Shaping a nanobody against a cupin domain-containing protein

The starting design is a nanobody (VHH) that rests its three CDR loops and part of its framework on the strands and an adjoining loop of a cupin domain-containing protein from Actinomycetes. Nothing here is measured: structures and binding outcomes alike are computed.

Starting design: DVQLQESGGGSVQAGGSLTLSCTASGLTSDLRVNGWYRQAPGKERELIATIIPYGVTLYKDSVQGRFIITRDNTGDNTKSTVTLQMNRLKPEDTAVYYCNTYDIDTQKATWGQGTRVTVSS

Target, possibly one domain of the full protein: MQELHPIGNKVLFENELVRVWQVDLDSREELPLHQHEVPYLVMHQTDGHLGVADADGSRARDVAADTFEWHAVGELHALTNLGDARYRNLLIELRTLRSNP

Folding the sequences together gives this model.
């Protein structure tokens, strides 16, 4: 039975509308299997070469510093820093928004 | 030391507009969360608008579409102004409004003393 883990390394701030996480992975570190229960934004603080593993398999992708990604609720995956440099992002949960089917 | 000064409160008729300002000095970090809260008589203080790092804004449903939070650095890097533009005001918006700033790096919050807004029918 796989356990679910936190969606980031540390909660930096929380109010009724948002929760802000730090994701901070050294080279080859993994943010192990986790599930997102609300919609969220990712702001990449560094460039990154990332591995994403989910039910469909594993894939690599590149991301650029200072770019945003919006993500819907329900993603279940693990994230690995496949690069040689430290990867960091801010992950911002939107607590007042729910998935709207 | 971070210092906050709120201004812009007052009385207005329903349907009117007001702009609240919150000027901060003594700032040391770019990673800040700002909020506007309000407290009506006999009620708990409630968060109504927040602006988080990189300028993303979120609002309580009761003010969505009527209120706009903005943040602007003025002068040198140690000062900032956070503004709440309040449009189409309703009597139920009557409250004392508070701004705050939270510095993610130092984990310290600073609150304003509050500014009163009265909206008459």
């Amino acid at each position: 039975m796989q356990e679910l883990h936190p969606i980031g390394n540390k909660v930096l701030f929380e109010n009724e509308l948002v929760r802000v996480w730090q994701v901070d992975l050294d080279s080859r570190e993994e943010l192990p299997l986790h599930q997102h229960e609300v919609p969220y934004l990712v702001m990449h603080q560094t460039d990154g070469h990332l591995g994403v593993a989910d039910a469909d398999g594993s894939r690599a992708r590149d991301v650029a510093a200072d770019t945003f990604e919006w993500h819907a609720v329900g993603e279940l995956h693990a994230l690995t820093n496949l690069g040689d440099a430290r990867y960091r992002n801010l992950l911002i949960e939107l607590r007042t928004l729910r998935s709207n089917p | 030391d971070v210092q906050l000064q709120e201004s812009g409160g007052g009385s207005v008729q329903a349907g009117g507009s007001l702009t609240l300002s919150c000027t901060a000095s003594g700032l040391t970090s770019d990673l800040r969360v700002n909020g506007w809260y309000r407290q009506a008589p006999g009620k708990e203080r409630e968060l109504i608008a927040t602006i988080i790092p990189y300028g993303v804004t979120l609002y309580k449903d009761s003010v969505q579409g009527r209120f706009i939070i903005t943040r602007d650095n003025t002068g040198d890097n140690t000062k900032s102004t956070v503004t709440l533009q309040m449009n189409r005001l309703k009597p139920e918006d009557t409250a004392v409004y508070y701004c705050n700033t939270y510095d993610i790096d130092t984990q310290k919050a600073t609150w304003g003393q509050g500014t009163r807004v009265t909206v008459s029918s």

Numbering is sequential along each chain, with no antibody scheme, and residues belong to the binder unless marked as the target's. Val33 in CDR1 and Tyr102 in CDR3 lie against target Phe13, while Ile104 meets target Leu12. In CDR2, Ile52 covers target Val18 and Ile92, Tyr54 target Met43 and Phe68, Val56 target Leu41, and Leu58 target Leu17, Val18 and Leu94. Thr50 hydrogen bonds to target Asn15, and framework Lys60 forms a salt bridge with target Glu16.

Q: What does Tyr102Gln do in CDR3?

A: The mutant ranks far worse than the start, which remains the running best. Tyr102 sets its ring against target Phe13, whereas with glutamine the nanobody cannot be placed reliably. A flexible, polar amide is probably a poor substitute for a flat ring beside this aromatic strand residue.

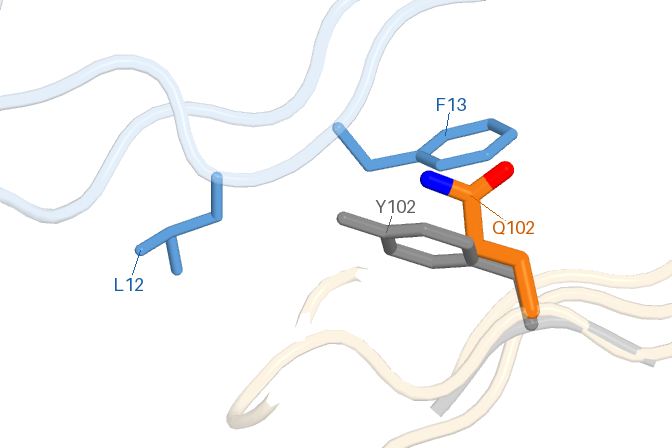
Tyr102Gln overlaid on the earlier pose, with the old side chain gray, the new one orange, and target Leu12 and Phe13 blue. These views use one predicted model apiece and draw its polar contacts as dashes; the text goes by what most predictions agree on, which may be fewer bonds.

Q: How does the CDR3 charge reversal Lys108Glu fare?

A: It is predicted to be tolerated, with no real gain, and is not kept. Neither lysine nor glutamate makes a lasting contact with the target, which may be why the charge matters so little.

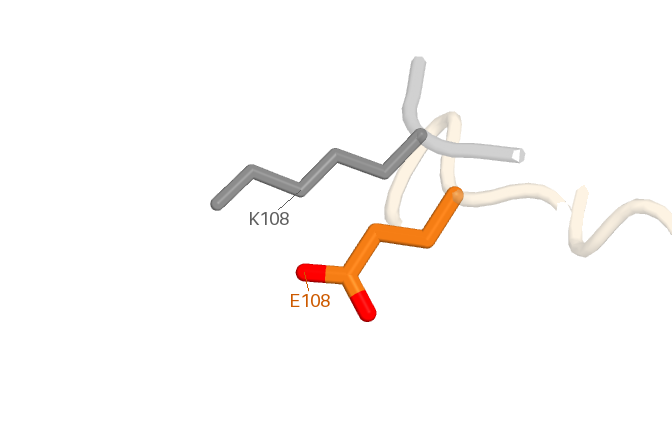
Lys108Glu, with no target residue near enough to draw.

Q: What happens with Tyr102Phe?

A: Predicted affinity increases, and this mutant becomes the running best. The ring still lies against target Phe13, and nearby Gln107 gains a hydrogen bond to the backbone of target Leu12. Only the hydroxyl is removed, so this hydrophobic patch seems to prefer a wholly nonpolar ring.

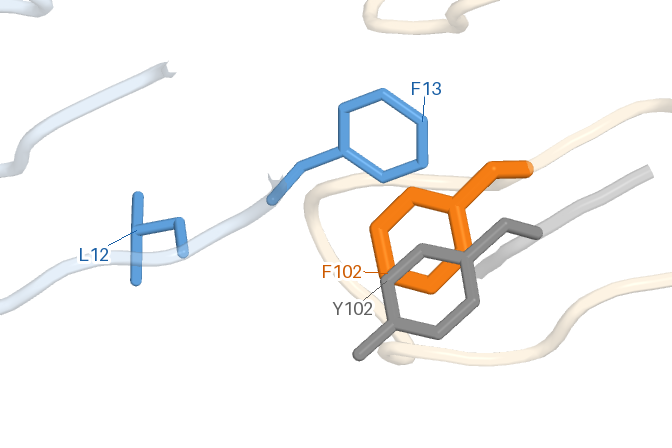
Tyr102Phe beside target Leu12 and Phe13.

Q: How does Arg32Tyr/Gly55Asp/Phe102Tyr/Asp105Leu compare?

A: It ranks worse than the running best. Positions 32 and 55 engage the target neither before nor after, and Leu105 only grazes target Gln45. The restored Tyr102 touches target Leu12 and Phe13 and takes over the backbone hydrogen bond from Gln107. Undoing the phenylalanine is a plausible cause, although the other substitutions may contribute.

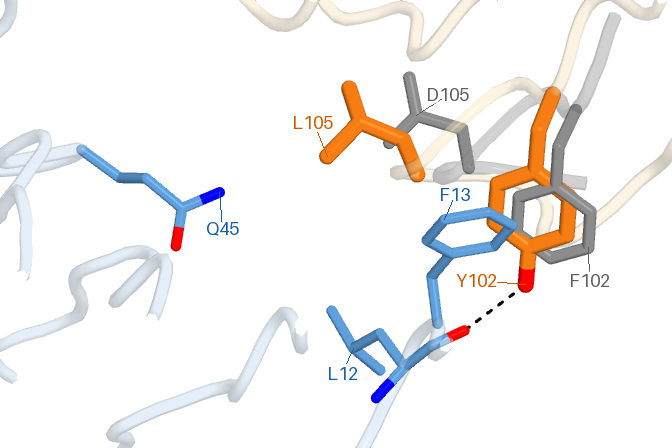
Phe102Tyr and Asp105Leu with target Leu12, Phe13 and Gln45.

Q: What follows when Tyr54Leu/Phe102Val replaces two rings with aliphatic side chains?

A: Predicted affinity decreases, so the pair is dropped. Leu54 still meets target Met43 and Phe68, and Val102 still meets target Phe13. Smaller side chains may cover the same partners less fully, but the cost cannot be assigned to either one.

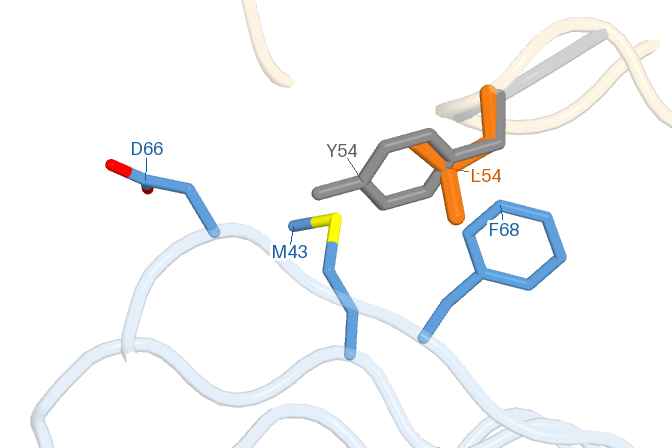
Tyr54Leu near target Met43, Asp66 and Phe68.

Q: What is the effect of Leu31Thr/Leu58Phe?

A: The pair is predicted to be damaging. In the running best, Leu31 of CDR1 leans on target Leu90, which the shorter, more polar threonine hardly reaches. Phe58 keeps the leucine's contacts with target Leu17, Val18 and Leu94. The weakened CDR1 contact is the visible loss, though the bulkier ring could also fit less well.

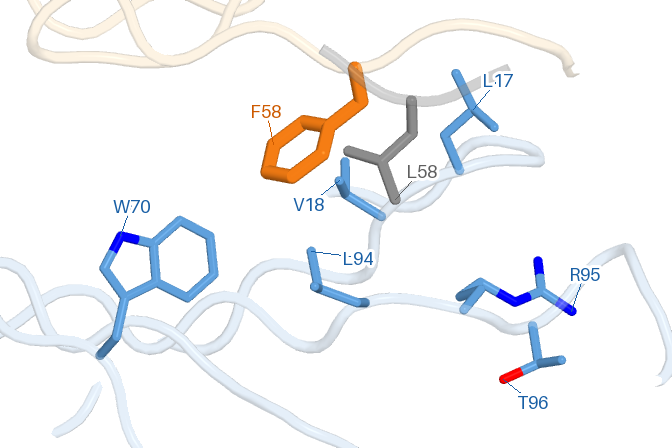
Leu58Phe among target residues including Leu17, Val18 and Leu94.

Q: Where does Leu31Tyr/Ile52Arg/Tyr59Leu/Phe102Met rank?

A: It ranks far worse, and no dependable binding arrangement emerges. The original residues meet target Leu90 (Leu31), Val18 and Ile92 (Ile52) and Phe13 (Phe102), while Tyr59 only brushes target Leu17. Putting a charge on the nonpolar strands and removing the ring at 102 are both reasonable suspects.

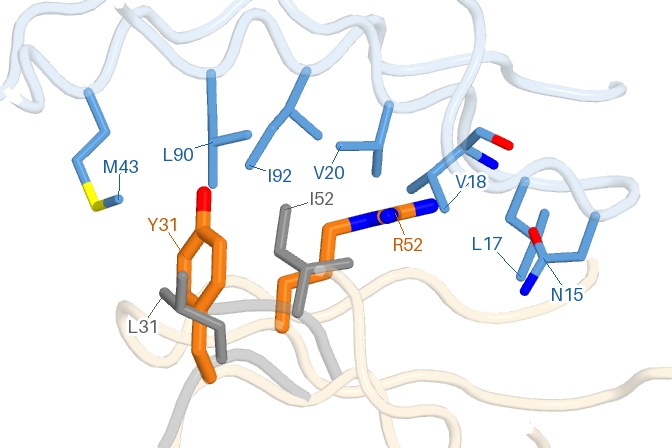
Ile52Arg and Leu31Tyr overlaid on the earlier pose, near target Val18, Met43, Leu90 and Ile92.

Q: What comes of Thr28Ile/Phe102Met/Gln107Glu/Ala109Asn?

A: Predicted affinity decreases sharply, and the complex is too uncertain to show new contacts. Beforehand, Thr28 and Ala109 have no regular partner, Phe102 covers target Phe13, and Gln107 bonds to the backbone of target Leu12. This mutant shares Phe102Met with the previous one, which casts suspicion on losing the ring without proving it responsible.

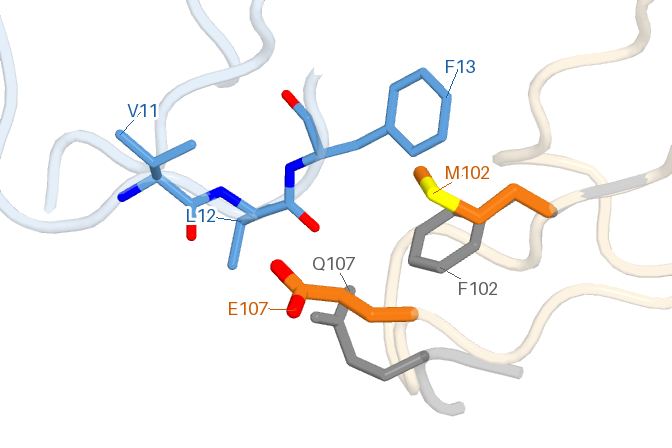
Phe102Met and Gln107Glu overlaid on the earlier pose, with target Val11, Leu12 and Phe13.

Q: What does Tyr54Pro/Tyr59Trp do in CDR2?

A: It is predicted to be advantageous, and both substitutions join the running best. Pro54 keeps the contact with target Phe68 but gives up target Met43, while Trp59, like the tyrosine, only skims target Leu17. Elsewhere, Ile104 gains target Leu90 and Leu58 loses target Val18. These contacts do not clearly explain the gain; proline may steady the loop in a suitable shape.

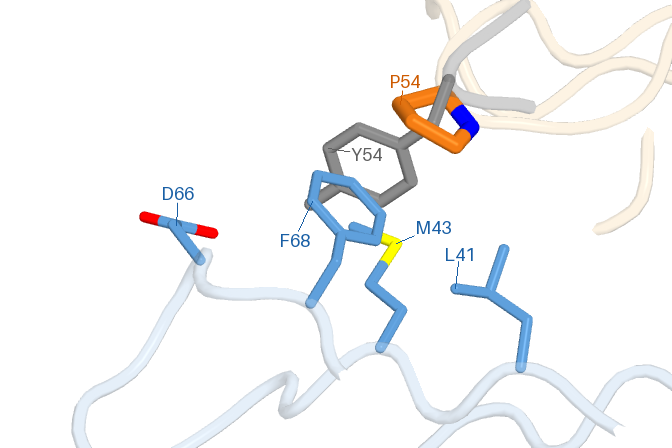
Tyr54Pro with target Leu41, Met43, Asp66 and Phe68.

Q: How does Pro54Lys/Leu58Val/Phe102Ile/Ile104Met fare?

A: It ranks far worse. Lys54 adds target Met43 and a salt bridge with target Asp66, Val58 adds target Val18, Ile102 stays on target Phe13, and Met104 trades target Leu90 for Val20. New contacts evidently need not mean a better fit. Losing the rigid proline or the aromatic ring may outweigh them.

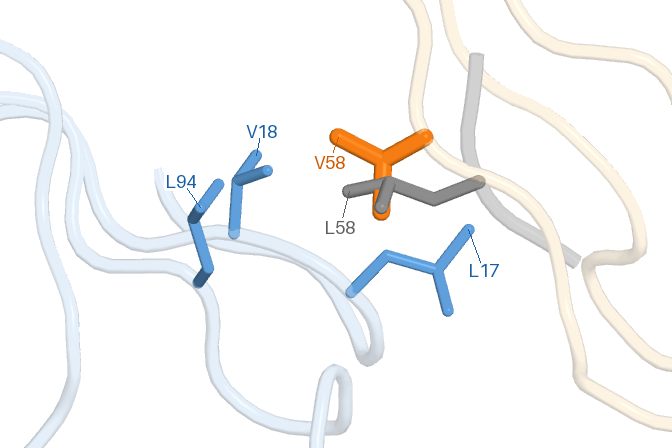
Leu58Val beside target Leu17, Val18 and Leu94.

Q: What happens when Leu31Ala/Val33Met redistributes bulk in CDR1?

A: This is predicted to be severely damaging. Leu31 rests on target Met43 and Leu90, which alanine scarcely reaches, while Met33 keeps target Phe13 and extends to target Val20. In CDR3, Phe102 gains target Leu12, but Ile104 loses that contact and Gln107 loses its hydrogen bond. A gap at 31, crowding at 33, or both could be responsible.

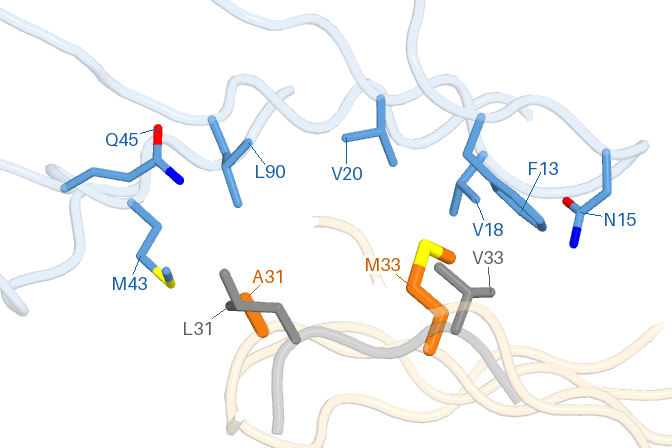
Val33Met and Leu31Ala among target residues including Phe13, Val20, Met43 and Leu90.

Q: What is the effect of adding a charge with Thr50Asp?

A: Predicted affinity is about unchanged, and threonine stays. Both side chains hydrogen bond to target Asn15 and touch target Leu17, so either small polar residue appears to serve at this CDR2 position.

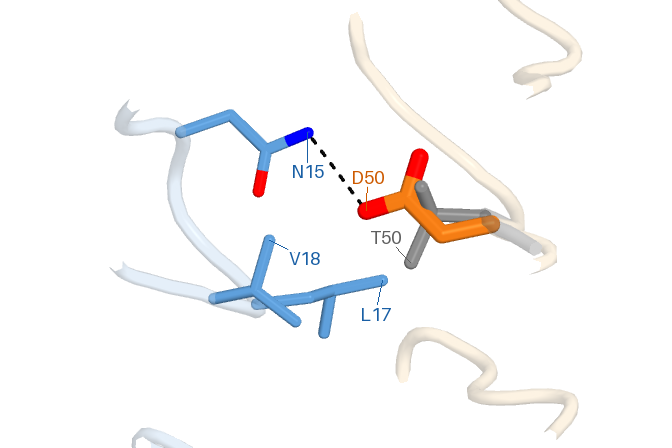
Thr50Asp with target Asn15, Leu17 and Val18.

Q: What does lengthening a CDR3 side chain with Asn100Gln do?

A: The mutant ranks about level with the running best and is not adopted. Asn100 has no consistent partner, whereas glutamine just reaches target Phe13. Phe102 replaces Ile104 against target Leu12, and Gln107 loses its backbone hydrogen bond, apparently at little net cost.

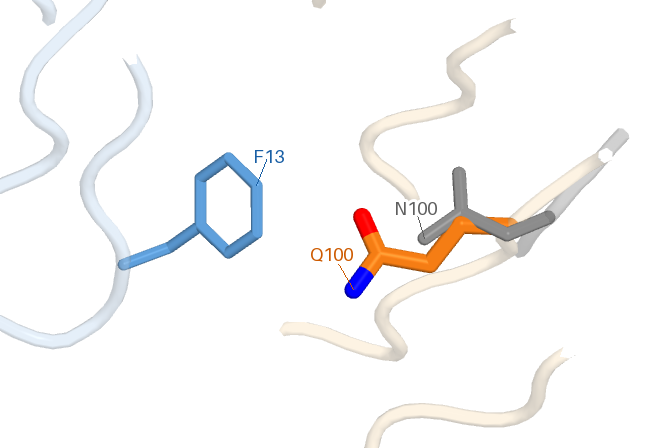
Asn100Gln beside target Phe13.

Q: And what of shortening one in CDR2 with Ile52Val?

A: It is predicted to be tolerated, leaving the running best as it is. Valine covers target Val18 and Ile92 as isoleucine does, and Leu58 regains target Val18. The extra carbon seems dispensable.

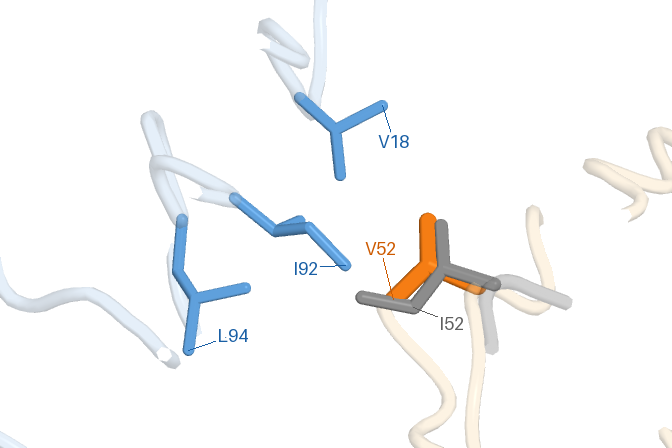
Ile52Val with target Val18, Ile92 and Leu94.

Q: How does Ile52Val/Asn100Gln/Gln107Glu/Ala109Asn compare?

A: It ranks better, and all four substitutions are carried forward. Val52 keeps its partners, Gln100 now settles against target Phe13, and Asn109 lightly touches the same ring. Glu107 stays against target Leu12 but exchanges the backbone hydrogen bond for a salt bridge with target Lys10. Thr50 also gains target Val18, and Val56 gains target Leu41.

Since the first two substitutions are neutral alone, the new charge pair is an attractive explanation, though no mutant isolates it. Glu107 and Asn109 also appear in the earlier poor mutant containing Thr28Ile and Phe102Met, which strengthens the suspicion of that methionine.

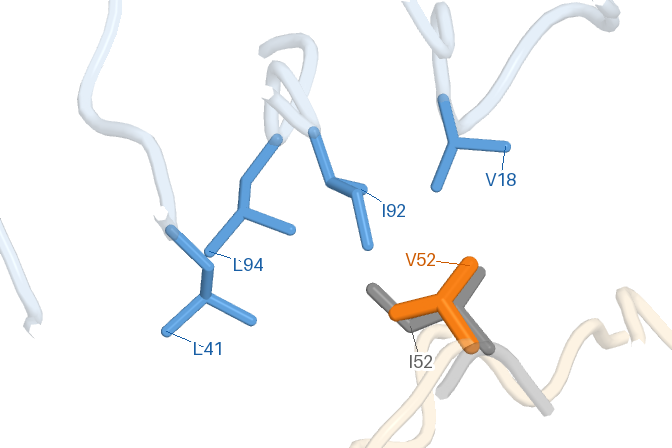
Ile52Val in the combined mutant, with target Val18, Leu41, Ile92 and Leu94.

Q: What follows from Leu31Gly/Gln100Tyr?

A: Predicted affinity decreases greatly. Glycine loses the leucine's contact with target Met43, while Tyr100 keeps target Phe13 and adds a hydrogen bond to target Asn15. The tyrosine's bulk could carry a cost, but every mutant that replaces Leu31 ranks lower, suggesting that this hydrophobic side chain matters.

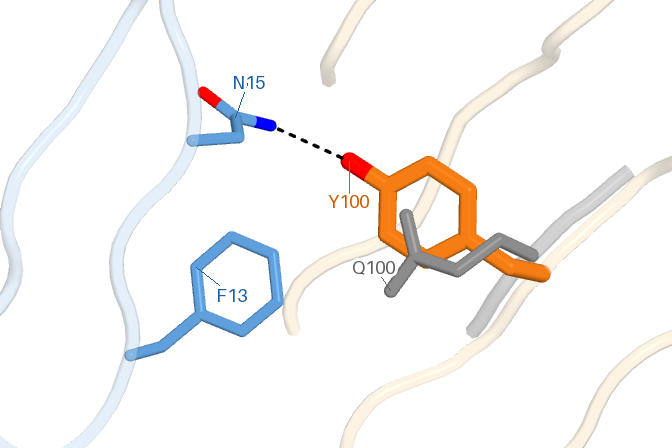
Gln100Tyr beside target Phe13 and Asn15.

Q: What does Val52Arg/Pro54Ile/Gln100Leu/Glu107Asp do?

A: The set is predicted to be highly damaging, and leaves the nanobody without a trustworthy placement. It alters the residues facing target Val18 and Ile92, Phe68, Phe13 and Lys10 at once. Arginine again brings a charge to a hydrophobic site, and the shorter aspartate may reach target Lys10 less easily, but the effects cannot be separated.

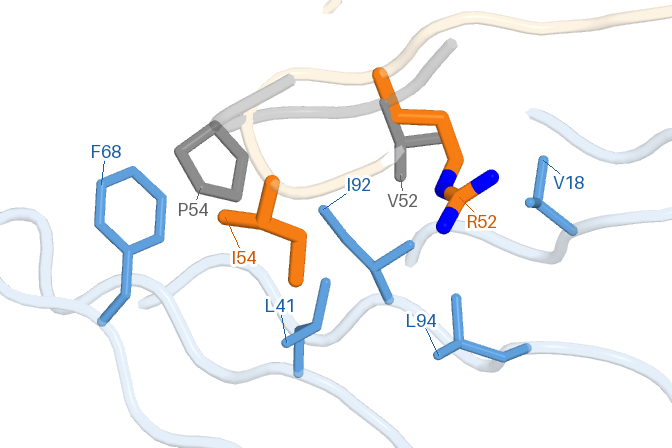
Val52Arg and Pro54Ile overlaid on the earlier pose, near target Val18, Phe68 and Ile92.

Q: What happens on restoring tyrosine with Trp59Tyr?

A: The ranking hardly moves, and tryptophan is retained. Trp59 brushes target Leu17 and Leu97, tyrosine brushes only the former, and Thr50 loses target Val18. This indifference suggests that Pro54 supplies most of the earlier gain from Tyr54Pro/Tyr59Trp.

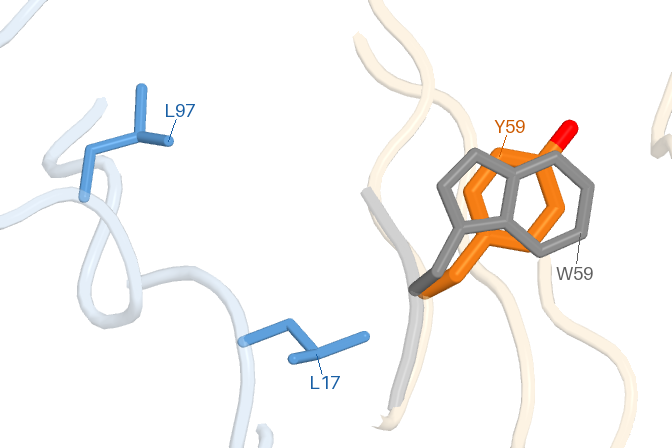
Trp59Tyr with target Leu17 and Leu97.

Q: Where does Val33Leu/Thr50Val/Val52Ala/Leu58Gly rank?

A: It ranks far worse, with no convincing docked structure. In the running best, Val33 meets target Phe13, and Thr50, Val52 and Leu58 together cover target Leu17, Val18, Ile92 and Leu94. Alanine and glycine probably strip away too much of that cover, although the substitutions at 33 and 50 may add to the loss.

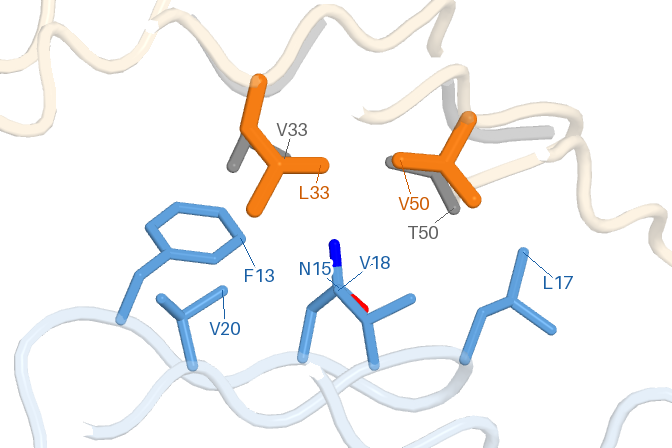
Thr50Val and Val33Leu with target Phe13, Asn15, Leu17, Val18 and Val20.

The best design overall is Ile52Val/Tyr54Pro/Tyr59Trp/Asn100Gln/Tyr102Phe/Gln107Glu/Ala109Asn. It ranks far better than the start, and its interface is predicted with confidence.

Final design: DVQLQESGGGSVQAGGSLTLSCTASGLTSDLRVNGWYRQAPGKERELIATIVPPGVTLWKDSVQGRFIITRDNTGDNTKSTVTLQMNRLKPEDTAVYYCQTFDIDTEKNTWGQGTRVTVSS

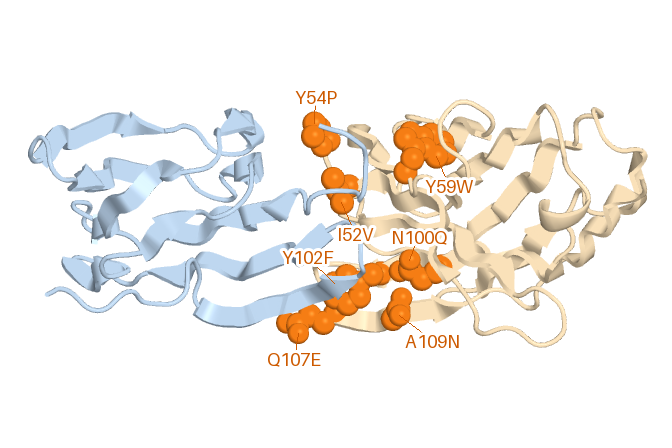
The whole final complex, with the target pale blue, the binder pale orange, and side chains that differ from the start as orange spheres.

The predictions favor a binder that covers this target's hydrophobic strands with closely fitting nonpolar side chains. In CDR3, that means phenylalanine at 102 against target Leu12 and Phe13, the one gain traced to a single substitution, supported by Gln100 and Ile104. In CDR1, they favor leucine at 31 by target Met43 and valine at 33 on target Phe13. In CDR2, they favor valine or isoleucine at 52 on target Val18 and Ile92, proline at 54 on target Phe68, and leucine at 58 on target Leu17 and Leu94. Two charge pairs complete the modelled interface: Lys60 with target Glu16, and Glu107 with target Lys10.

Positions 50, 59 and 108 each allow some variation. The predictions argue against giving up the ring at 102 and, on the evidence of combined substitutions only, against shrinking Leu31, placing arginine at 52, or cutting 52 and 58 back to alanine and glycine.